User: A loop serine just past a helix marks this site on a polymerase beta nucleotidyltransferase domain-containing protein from Bacteroidota. The binder is an antibody Fv.

Target sequence: MVIKENYCRAEEIGLSNEDLNKIRLVFTSFSKIEQVLLYGSRAKGSAKTYSDIDITLIGDYLDLNTKYNLDLALDDLYLPYTFDISIFSNIDNPDLLSHIERMGKLLYTI

Starting Fv: VH: QVQLQESGPGLVKPSQTLSLTCSFSGFSLTGILEAVGWIRQPSGKGLEWLAHIAGGGDTAYNPSLKSRLTISKDTSKNQVSLKITSVTAADTAVYFCARVTIVNLEKNSWGQGTLVTVSS VL: DIQMTQSTSSLSASVGDRVTITCRASQSVFDYLNWYQQKPGKAVKLLIYWASSLQSGVPSRFSGSGSGTDYTLTISSLQQEDFATYFCQQLISRQWTFGQGTKLEIK

The two are predicted to dock like this:
């Protein structure tokens, strides 16, 4: 399990405070989500204005229905971003796992 | 216009199950980011959140009470129900239901509350 | 779990006073904090949402401020109808956690 102690700041990941706060609030509607980590270009500090938002979900009972419903809820924010959502326990790509462990930033924790 | 109305038994004997129903109008509980929940207030005391259920069916419970609580919804009737098992005098309170729209907090609305007394 | 603390349970004031009510969270709530007013026998009324946004129909003498863990409700010139109990609530977690309430009484 990847444990991050401090929430990232909006400027670190190229988002406005308002956008980040709306995104975080969506996660509160999903009891099975225990943590959300950001990765990819926004975690590396190389994101462009509308780069994808790459997130991975941590929780003991996450399933594809949770991922699907989260994608719908984030779409309902009408923000100009595309979300790439994965379940951390389903990731088997070692390069991706290494990246998340090195560069992942905490968006949400219970 | 959004309205929520609580209904309950008024009086419940210790050790019984308290059943509450929230009937609402002016919205349907279908959205993942919308929830209806229950909050109680013992006389002269603060507000205590009990549970909520979202339009998608996701539930959350107050951890200190979770073993005694069951929340459910009937979307077609615009109703949300709460059961509290094994009641004691500590469960005597005014019970409110409330709508929370997670990303549109200005749309939050509360019912008027219903008093439930637990007494022999 | 996020704890919400209103350290003052009761506050006495006179009509016309400037009143502040504080709310402290055990960890950051990112401005996802509401303020409510409750009068005896009345429905709970939303005053402030998102820490500082004034709800429609609420008088402009009410304002919210703060960030992170420390939040404040201010009534700039207290009116007779403002004597009530005030609650903060955080909404960033799965739990709708309330402060203990601050009862504002006439002096």
């Amino acid at each position: 399990m990847v444990i991050k102690e401090n929430y990232c700041r909006a400027e670190e990941i190229g988002l406005s405070n308002e956008d980040l706060n709306k995104i975080r609030l969506v996660f509160t509607s999903f009891s099975k989500i225990e943590q959300v980590l950001l990765y990819g270009s926004r975690a590396k500090g190389s994101a462009k204005t509308y780069s994808d938002i790459d997130i991975t979900l941590i929780g003991d009972y996450l399933d594809l229905n949770t991922k699907y419903n989260l994608d719908l809820a984030l779409d309902d924010l009408y923000l100009p971003y595309t979300f790439d959502i994965s379940i951390f326990s389903n990731i088997d790509n070692p390069d991706l796992l290494s990246h998340i462990e090195r560069m992942g930033k905490l968006l949400y924790t219970i | 216009q959004v309205q929520l109305q609580e209904s309950g038994p008024g009086l419940v004997k210790p050790s019984q199950t308290l059943s509450l129903t929230c009937s609402f109008s002016g919205f349907s509980l279908t959205g993942i980011l919308e929830a209806v929940g229950w909050i109680r207030q013992p006389s002269g005391k603060g507000l205590e959140w009990l549970a909520h259920i979202a339009g998608g069916g996701d539930t959350a419970y107050n951890p200190s009470l979770k073993s005694r609580l069951t929340i459910s919804k009937d979307t077609s009737k615009n109703q949300v129900s709460l059961k509290i098992t094994s009641v004691t005098a500590a469960d005597t309170a005014v019970y409110f239901c409330a709508r929370v729209t997670i990303v549109n907090l200005e749309k939050n609305s509360w019912g008027q509350g219903t008093l439930v007394t637990v007494s022999s | 779990d996020i704890q919400m603390t209103q350290s003052t349970s009761s506050l006495s004031a006179s009509v016309g006073d400037r009143v502040t009510i504080t709310c402290r969270a055990s960890q950051s709530v990112f401005d996802y904090l509401n303020w409510y007013q409750q009068k005896p026998g009345k429905a709970v009324k939303l005053l402030i949402y998102w820490a500082s946004s004034l709800q429609s129909g609420v008088p402009s003498r009410f304002s919210g401020s703060g960030s992170g863990t420390d939040y404040t409700l201010t009534i700039s010139s207290l009116q007779q109808e403002d004597f009530a109990t005030y609650f903060c609530q955080q909404l960033i977690s799965r739990q709708w956690t309330f402060g203990q309430g601050t009862k504002l009484e006439i002096k």

How do they meet?

Model: Every structure and binding effect here comes from computation, not experiment. Numbering is sequential along each chain, not by an antibody scheme.

That serine, target Ser31, hydrogen-bonds with heavy-chain Asp58. Heavy-chain Leu33, Ile102 and Val103 cover a hydrophobic patch formed by target Leu25, Val26, Ala73 and Leu77, while light-chain aromatic residues lie against target Tyr7 and the helical stretch from Asn21 to Leu25. Each variant builds on, and is compared with, the best design so far, called the reference.

User: Tell me whether the heavy-chain Ile32Leu variant gains or loses affinity for the target.

Model: Neither; predicted affinity is about the same, so the reference stays. In CDR-H1, isoleucine rests against target Phe30 and Asn69, whereas leucine meets Asn69 and Ala73. Trading one hydrophobic partner for another appears to be an even exchange.

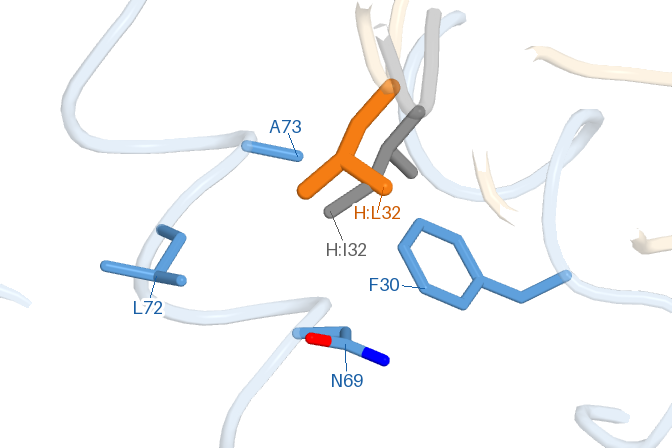
Heavy-chain Ile32Leu, with the old side chain gray, the new one orange, and target Phe30, Asn69 and Ala73 blue. Throughout, dashed lines are the polar contacts of just the one model drawn; the text follows the consensus of the predictions, so the two can differ.

User: After light-chain Phe30Tyr + Ser93Asp, does the Fv bind more or less avidly?

Model: Apparently neither; modelled binding looks unchanged, and neither edit is kept. In CDR-L1, phenylalanine touches target Tyr7 and Arg24, and its backbone hydrogen-bonds to Asn21. Tyrosine retains only Tyr7 but adds a hydrogen bond to that residue's backbone, perhaps compensating. In CDR-L3, Ser93 only grazes target Thr28, and aspartate makes no lasting contact.

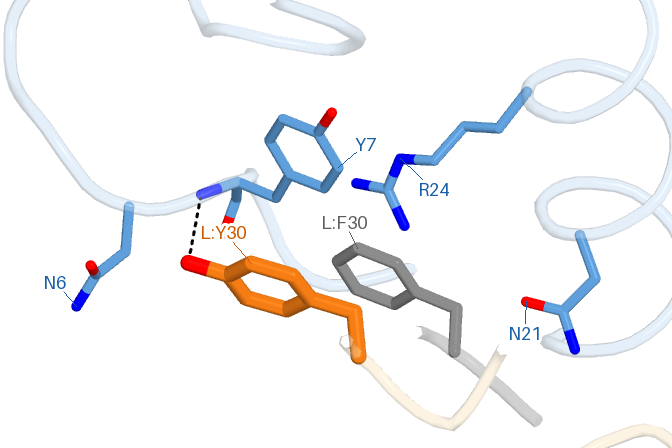
Light-chain Phe30Tyr beside target Tyr7, Asn21 and Arg24.

User: Is light-chain Phe30Met + Arg94Asn an upgrade over the reference for binding?

Model: No, it's a predicted downgrade, and the reference stands. The edits remove the ring lying against target Tyr7 and Arg24 and the CDR-L3 arginine touching target Ser31. The variant cannot be placed reliably, so its contacts are unknown, and either edit could be responsible.

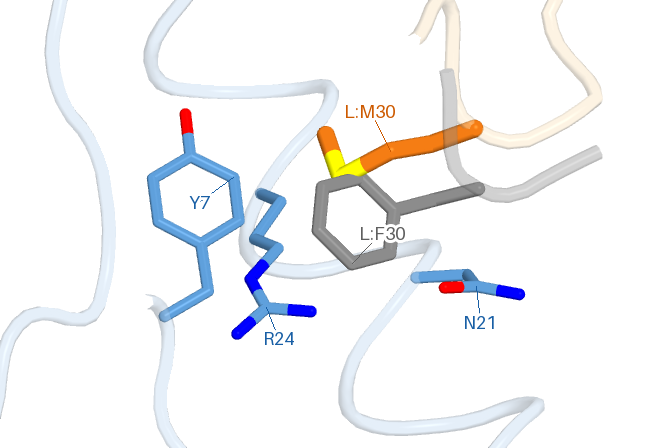
Light-chain Phe30Met with target Tyr7, Asn21 and Arg24.

User: Briefly: heavy-chain Ala54Tyr and binding?

Model: It improves predicted binding. The CDR-H2 alanine has no consistent contact with the target, while tyrosine lies against target Ser29 and hydrogen-bonds to the backbone of Thr28. The larger side chain seems to bridge a gap to the end of the helix. This variant becomes the reference.

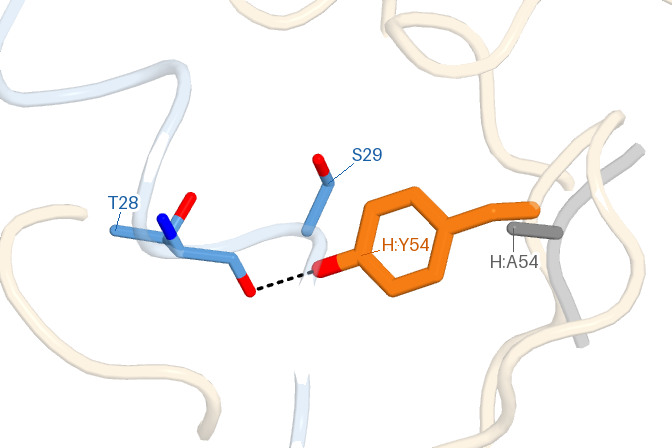
Heavy-chain Ala54Tyr beside target Thr28 and Ser29.

User: Does the heavy-chain Asp58Ser variant gain or lose affinity?

Model: It loses a great deal of predicted affinity, so Asp58 stays. This CDR-H2 aspartate sits against target Ser31, hydrogen-bonding to its backbone and side chain. A carboxylate can accept bonds from an amide and a hydroxyl together, which a shorter, neutral serine probably cannot match. That is an inference, since the variant has no dependable structure on the target.

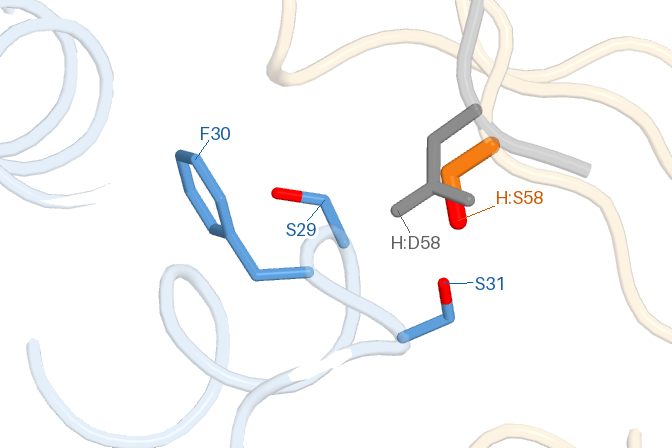
Heavy-chain Asp58Ser with target Ser29, Phe30 and Ser31.

User: After heavy-chain Ile32Val, is binding more or less avid?

Model: Apparently neither; computed binding is about level, and the edit is not carried forward. In the current reference, isoleucine touches target Phe30, Asn69 and Ala73. The smaller valine lets go of Asn69, but its backbone gains a hydrogen bond to target Ser29. The position seems to tolerate several aliphatic shapes.

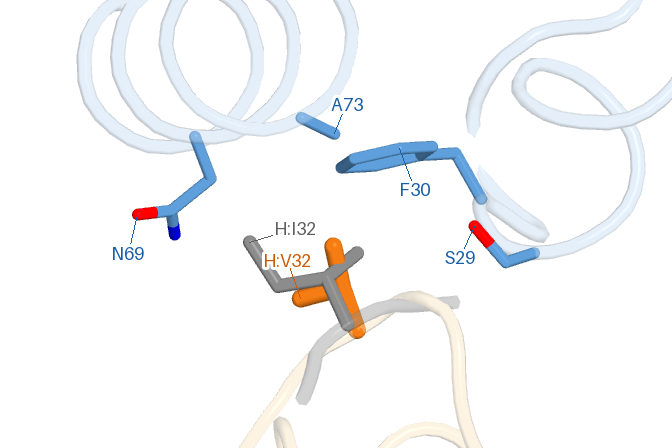
Heavy-chain Ile32Val among target Ser29, Phe30, Asn69 and Ala73.

User: Is light-chain Arg94Asn alone an upgrade?

Model: No, it's a downgrade in predicted binding, so Arg94 stays. Arginine now lies along target Thr28 and Ser31 and hydrogen-bonds to the Thr28 backbone. The shorter asparagine keeps the Thr28 interactions but misses Ser31. Heavy-chain Tyr54 also loses its hydrogen bond to target Thr28, so an edit in one chain may unsettle the other.

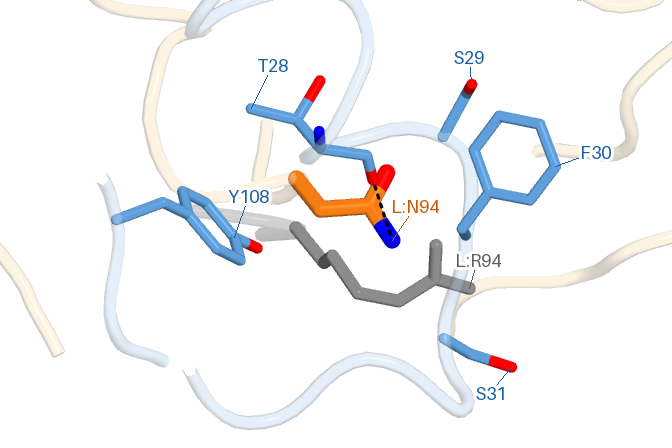
Light-chain Arg94Asn near target Thr28, Ser31 and Tyr108.

User: Briefly: heavy-chain Val103Trp + light-chain Arg94Thr and binding?

Model: The pair severely impairs modelled binding and is dropped. Val103 in CDR-H3 nestles against target Lys22 and Leu77, where tryptophan may be too bulky. Threonine lacks the charge and reach that arginine brings to target Thr28 and Ser31. No trustworthy arrangement emerges, and the loss cannot be divided between the edits.

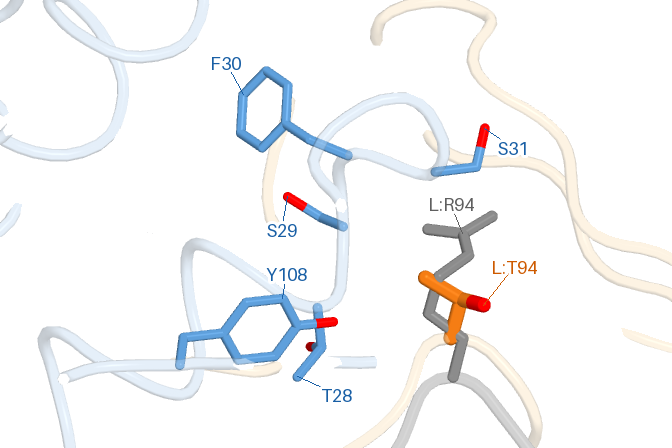
Light-chain Arg94Thr near target Thr28, Ser31 and Tyr108.

User: Tell me whether heavy-chain Asp58Asn + light-chain Ser93Ile gains or loses affinity.

Model: It is predicted to lose affinity sharply, and the reference holds. Asparagine resembles aspartate in size but swaps a charged oxygen for a hydrogen-bond donor, which might spoil the pairing with target Ser31. However, isoleucine also adds bulk where serine merely brushes target Thr28. With the variant's placement uncertain, either could matter.

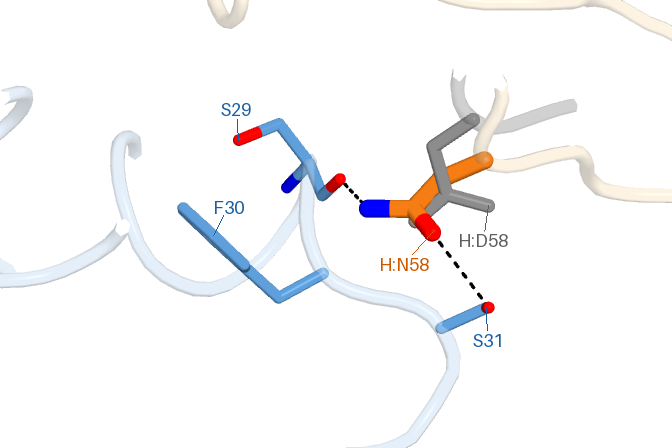
Heavy-chain Asp58Asn with target Ser29, Phe30 and Ser31.

User: After light-chain Arg94Gln, does the Fv bind more or less avidly?

Model: Less avidly, the prediction suggests, so arginine remains. Glutamine touches target Thr28 and Ser31 and bonds to the Thr28 backbone just as arginine does, so the contacts don't explain the drop. Both glutamine and asparagine remove a positive charge, a possible common cause.

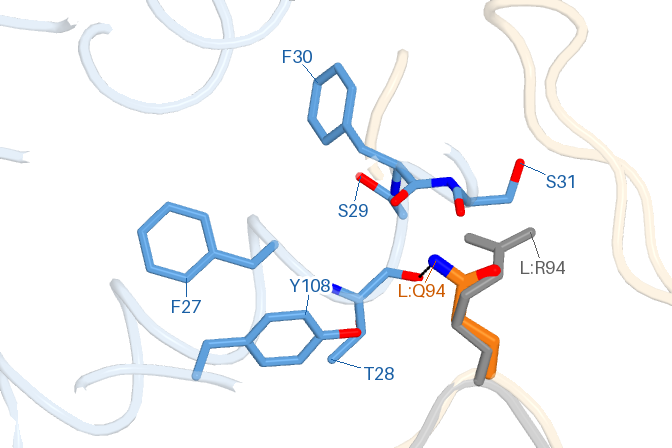
Light-chain Arg94Gln beside target Thr28, Ser31 and Tyr108.

User: Is light-chain Ile92Phe an upgrade over the reference?

Model: Yes, it's an upgrade in computed binding. This CDR-L3 isoleucine touches only target Tyr7 in the reference, while phenylalanine also reaches Arg24. A broad, flat ring plausibly fits better against a tyrosine and an arginine's long side chain. Light-chain Phe92 joins heavy-chain Tyr54 in the new reference.

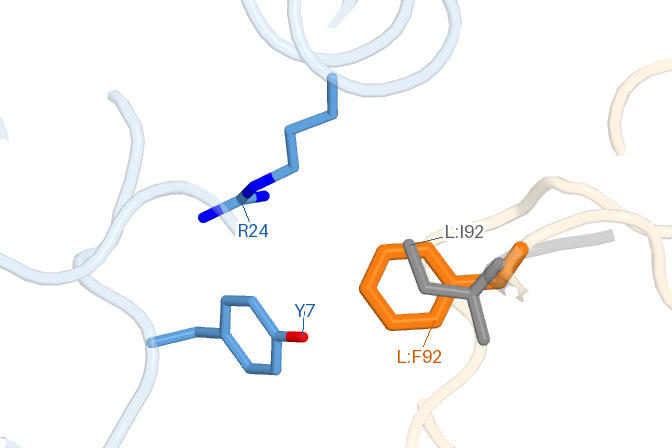
Light-chain Ile92Phe beside target Tyr7 and Arg24.

User: Briefly: heavy-chain Leu33Phe + Asp58Tyr and binding?

Model: They greatly impair predicted binding, and neither is kept. Leu33 in CDR-H1 fits against target Val26 and Ala73, where a ring could crowd, and tyrosine replaces the carboxylate facing target Ser31. The new contacts cannot be modelled with confidence. The result matches the other variants lacking Asp58, though Leu33Phe may contribute.

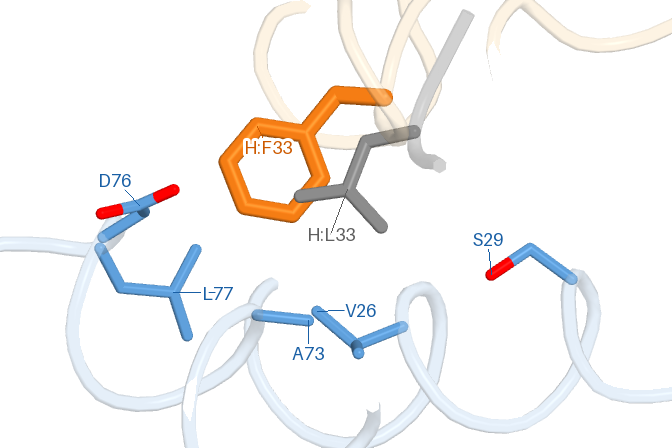
Heavy-chain Leu33Phe among target Val26, Ala73 and Leu77.

User: Does the light-chain Tyr32Asn + Arg94Lys variant gain or lose affinity?

Model: Neither; expected affinity is much the same, so the reference stays. Tyr32 in CDR-L1 touches target Asn21 and Leu25 and hydrogen-bonds to the Asn21 backbone; asparagine keeps only Leu25. Lysine gives up arginine's hold on target Thr28, stays against Ser31, and hydrogen-bonds to Tyr108 and the Phe30 backbone of the target. This fits a preference for positive charge, although the edits could be offsetting each other.

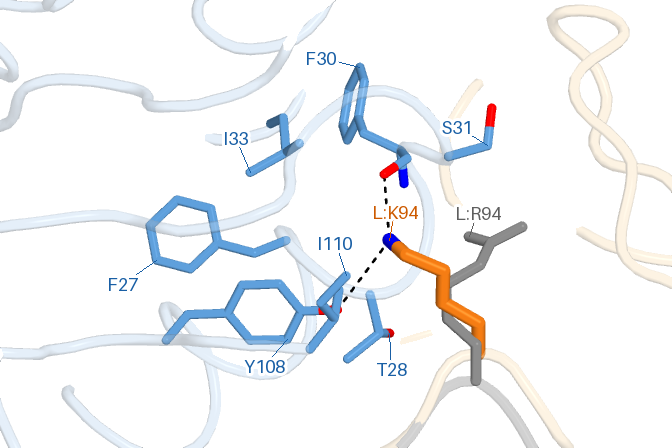
Light-chain Arg94Lys with target Thr28, Phe30, Ser31 and Tyr108.

User: After light-chain Trp50Glu, is binding more or less avid?

Model: Apparently neither; predicted binding looks unchanged, and the reference keeps tryptophan. Its ring in CDR-L2 leans on target Lys22 and Leu25, whereas glutamate finds no stable partner, not even that lysine. Elsewhere, heavy-chain Ile32 picks up target Ala73. Either the ring contributes little or that shift compensates.

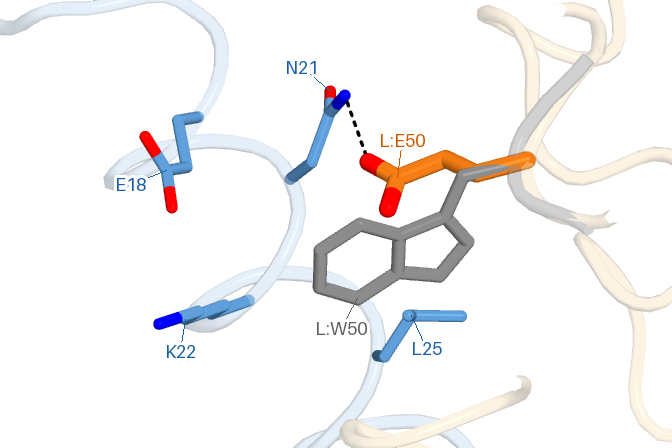
Light-chain Trp50Glu near target Glu18, Asn21, Lys22 and Leu25.

User: Is heavy-chain Ile32Leu + light-chain Tyr32Ala an upgrade for binding?

Model: Yes, it's a large predicted upgrade and becomes the reference. Leucine keeps isoleucine's contact with target Asn69 but loses Phe30. Alanine gives up tyrosine's interactions with target Asn21 and still touches Leu25. These local losses don't explain the gain, but in CDR-H3, Val103 now meets target Lys22 and Leu105 meets target Leu25.

Removing the tyrosine ring may let that loop settle against the helix. Still, Tyr32Ala is never tested alone, and Ile32Leu alone is neutral in an earlier reference, so the credit belongs to the pair.

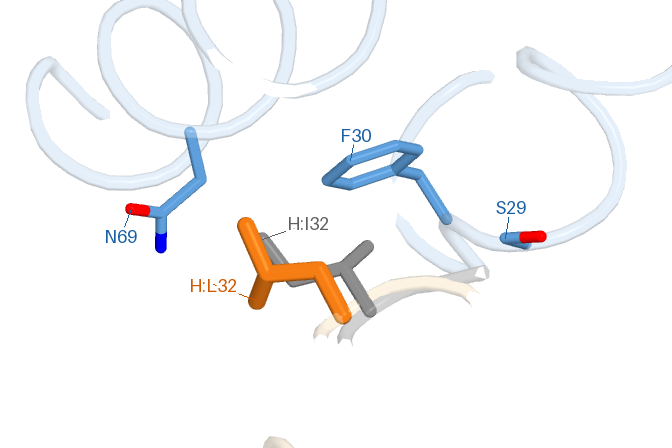
Heavy-chain Ile32Leu with target Ser29, Phe30 and Asn69.

User: Which design ranks highest overall?

Model: The one carrying heavy-chain Ile32Leu + Ala54Tyr and light-chain Tyr32Ala + Ile92Phe. Its predicted binding is far better than the starting Fv's, and its interface is modelled with confidence.

Final Fv: VH: QVQLQESGPGLVKPSQTLSLTCSFSGFSLTGLLEAVGWIRQPSGKGLEWLAHIYGGGDTAYNPSLKSRLTISKDTSKNQVSLKITSVTAADTAVYFCARVTIVNLEKNSWGQGTLVTVSS VL: DIQMTQSTSSLSASVGDRVTITCRASQSVFDALNWYQQKPGKAVKLLIYWASSLQSGVPSRFSGSGSGTDYTLTISSLQQEDFATYFCQQLFSRQWTFGQGTKLEIK

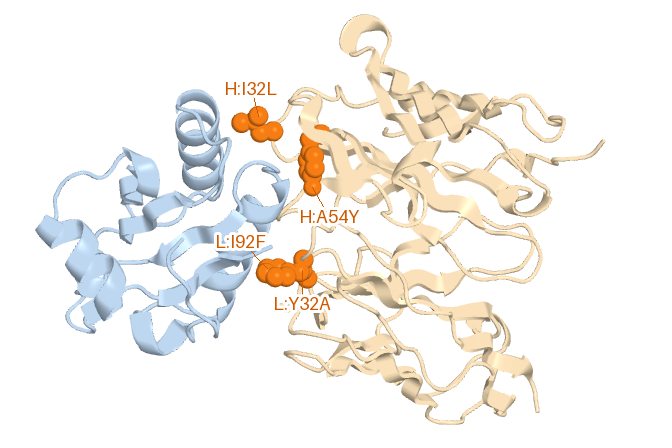
The whole final complex, with the target pale blue, the Fv pale orange, and side chains that differ from the start as orange spheres.

User: What does this target want from a binder?

Model: The predictions favor heavy-chain Asp58 hydrogen-bonding to target Ser31, heavy-chain Tyr54 reaching target Ser29, and an aromatic light-chain Phe92 against target Tyr7 and Arg24. At light-chain position 94, they favor a long, probably positive side chain.

The target's hydrophobic patch is covered by aliphatic heavy-chain Leu33, Ile102, Val103 and Leu105, and the predictions prefer a small light-chain Ala32 alongside them, paired with heavy-chain Leu32. Light-chain position 50 looks more forgiving, and light-chain position 30 appears to accept phenylalanine or tyrosine.

The predictions argue against replacing heavy-chain Asp58 or putting a neutral amide at light-chain position 94. Large rings at heavy-chain positions 33 and 103 also warrant caution, though that evidence comes only from combined edits.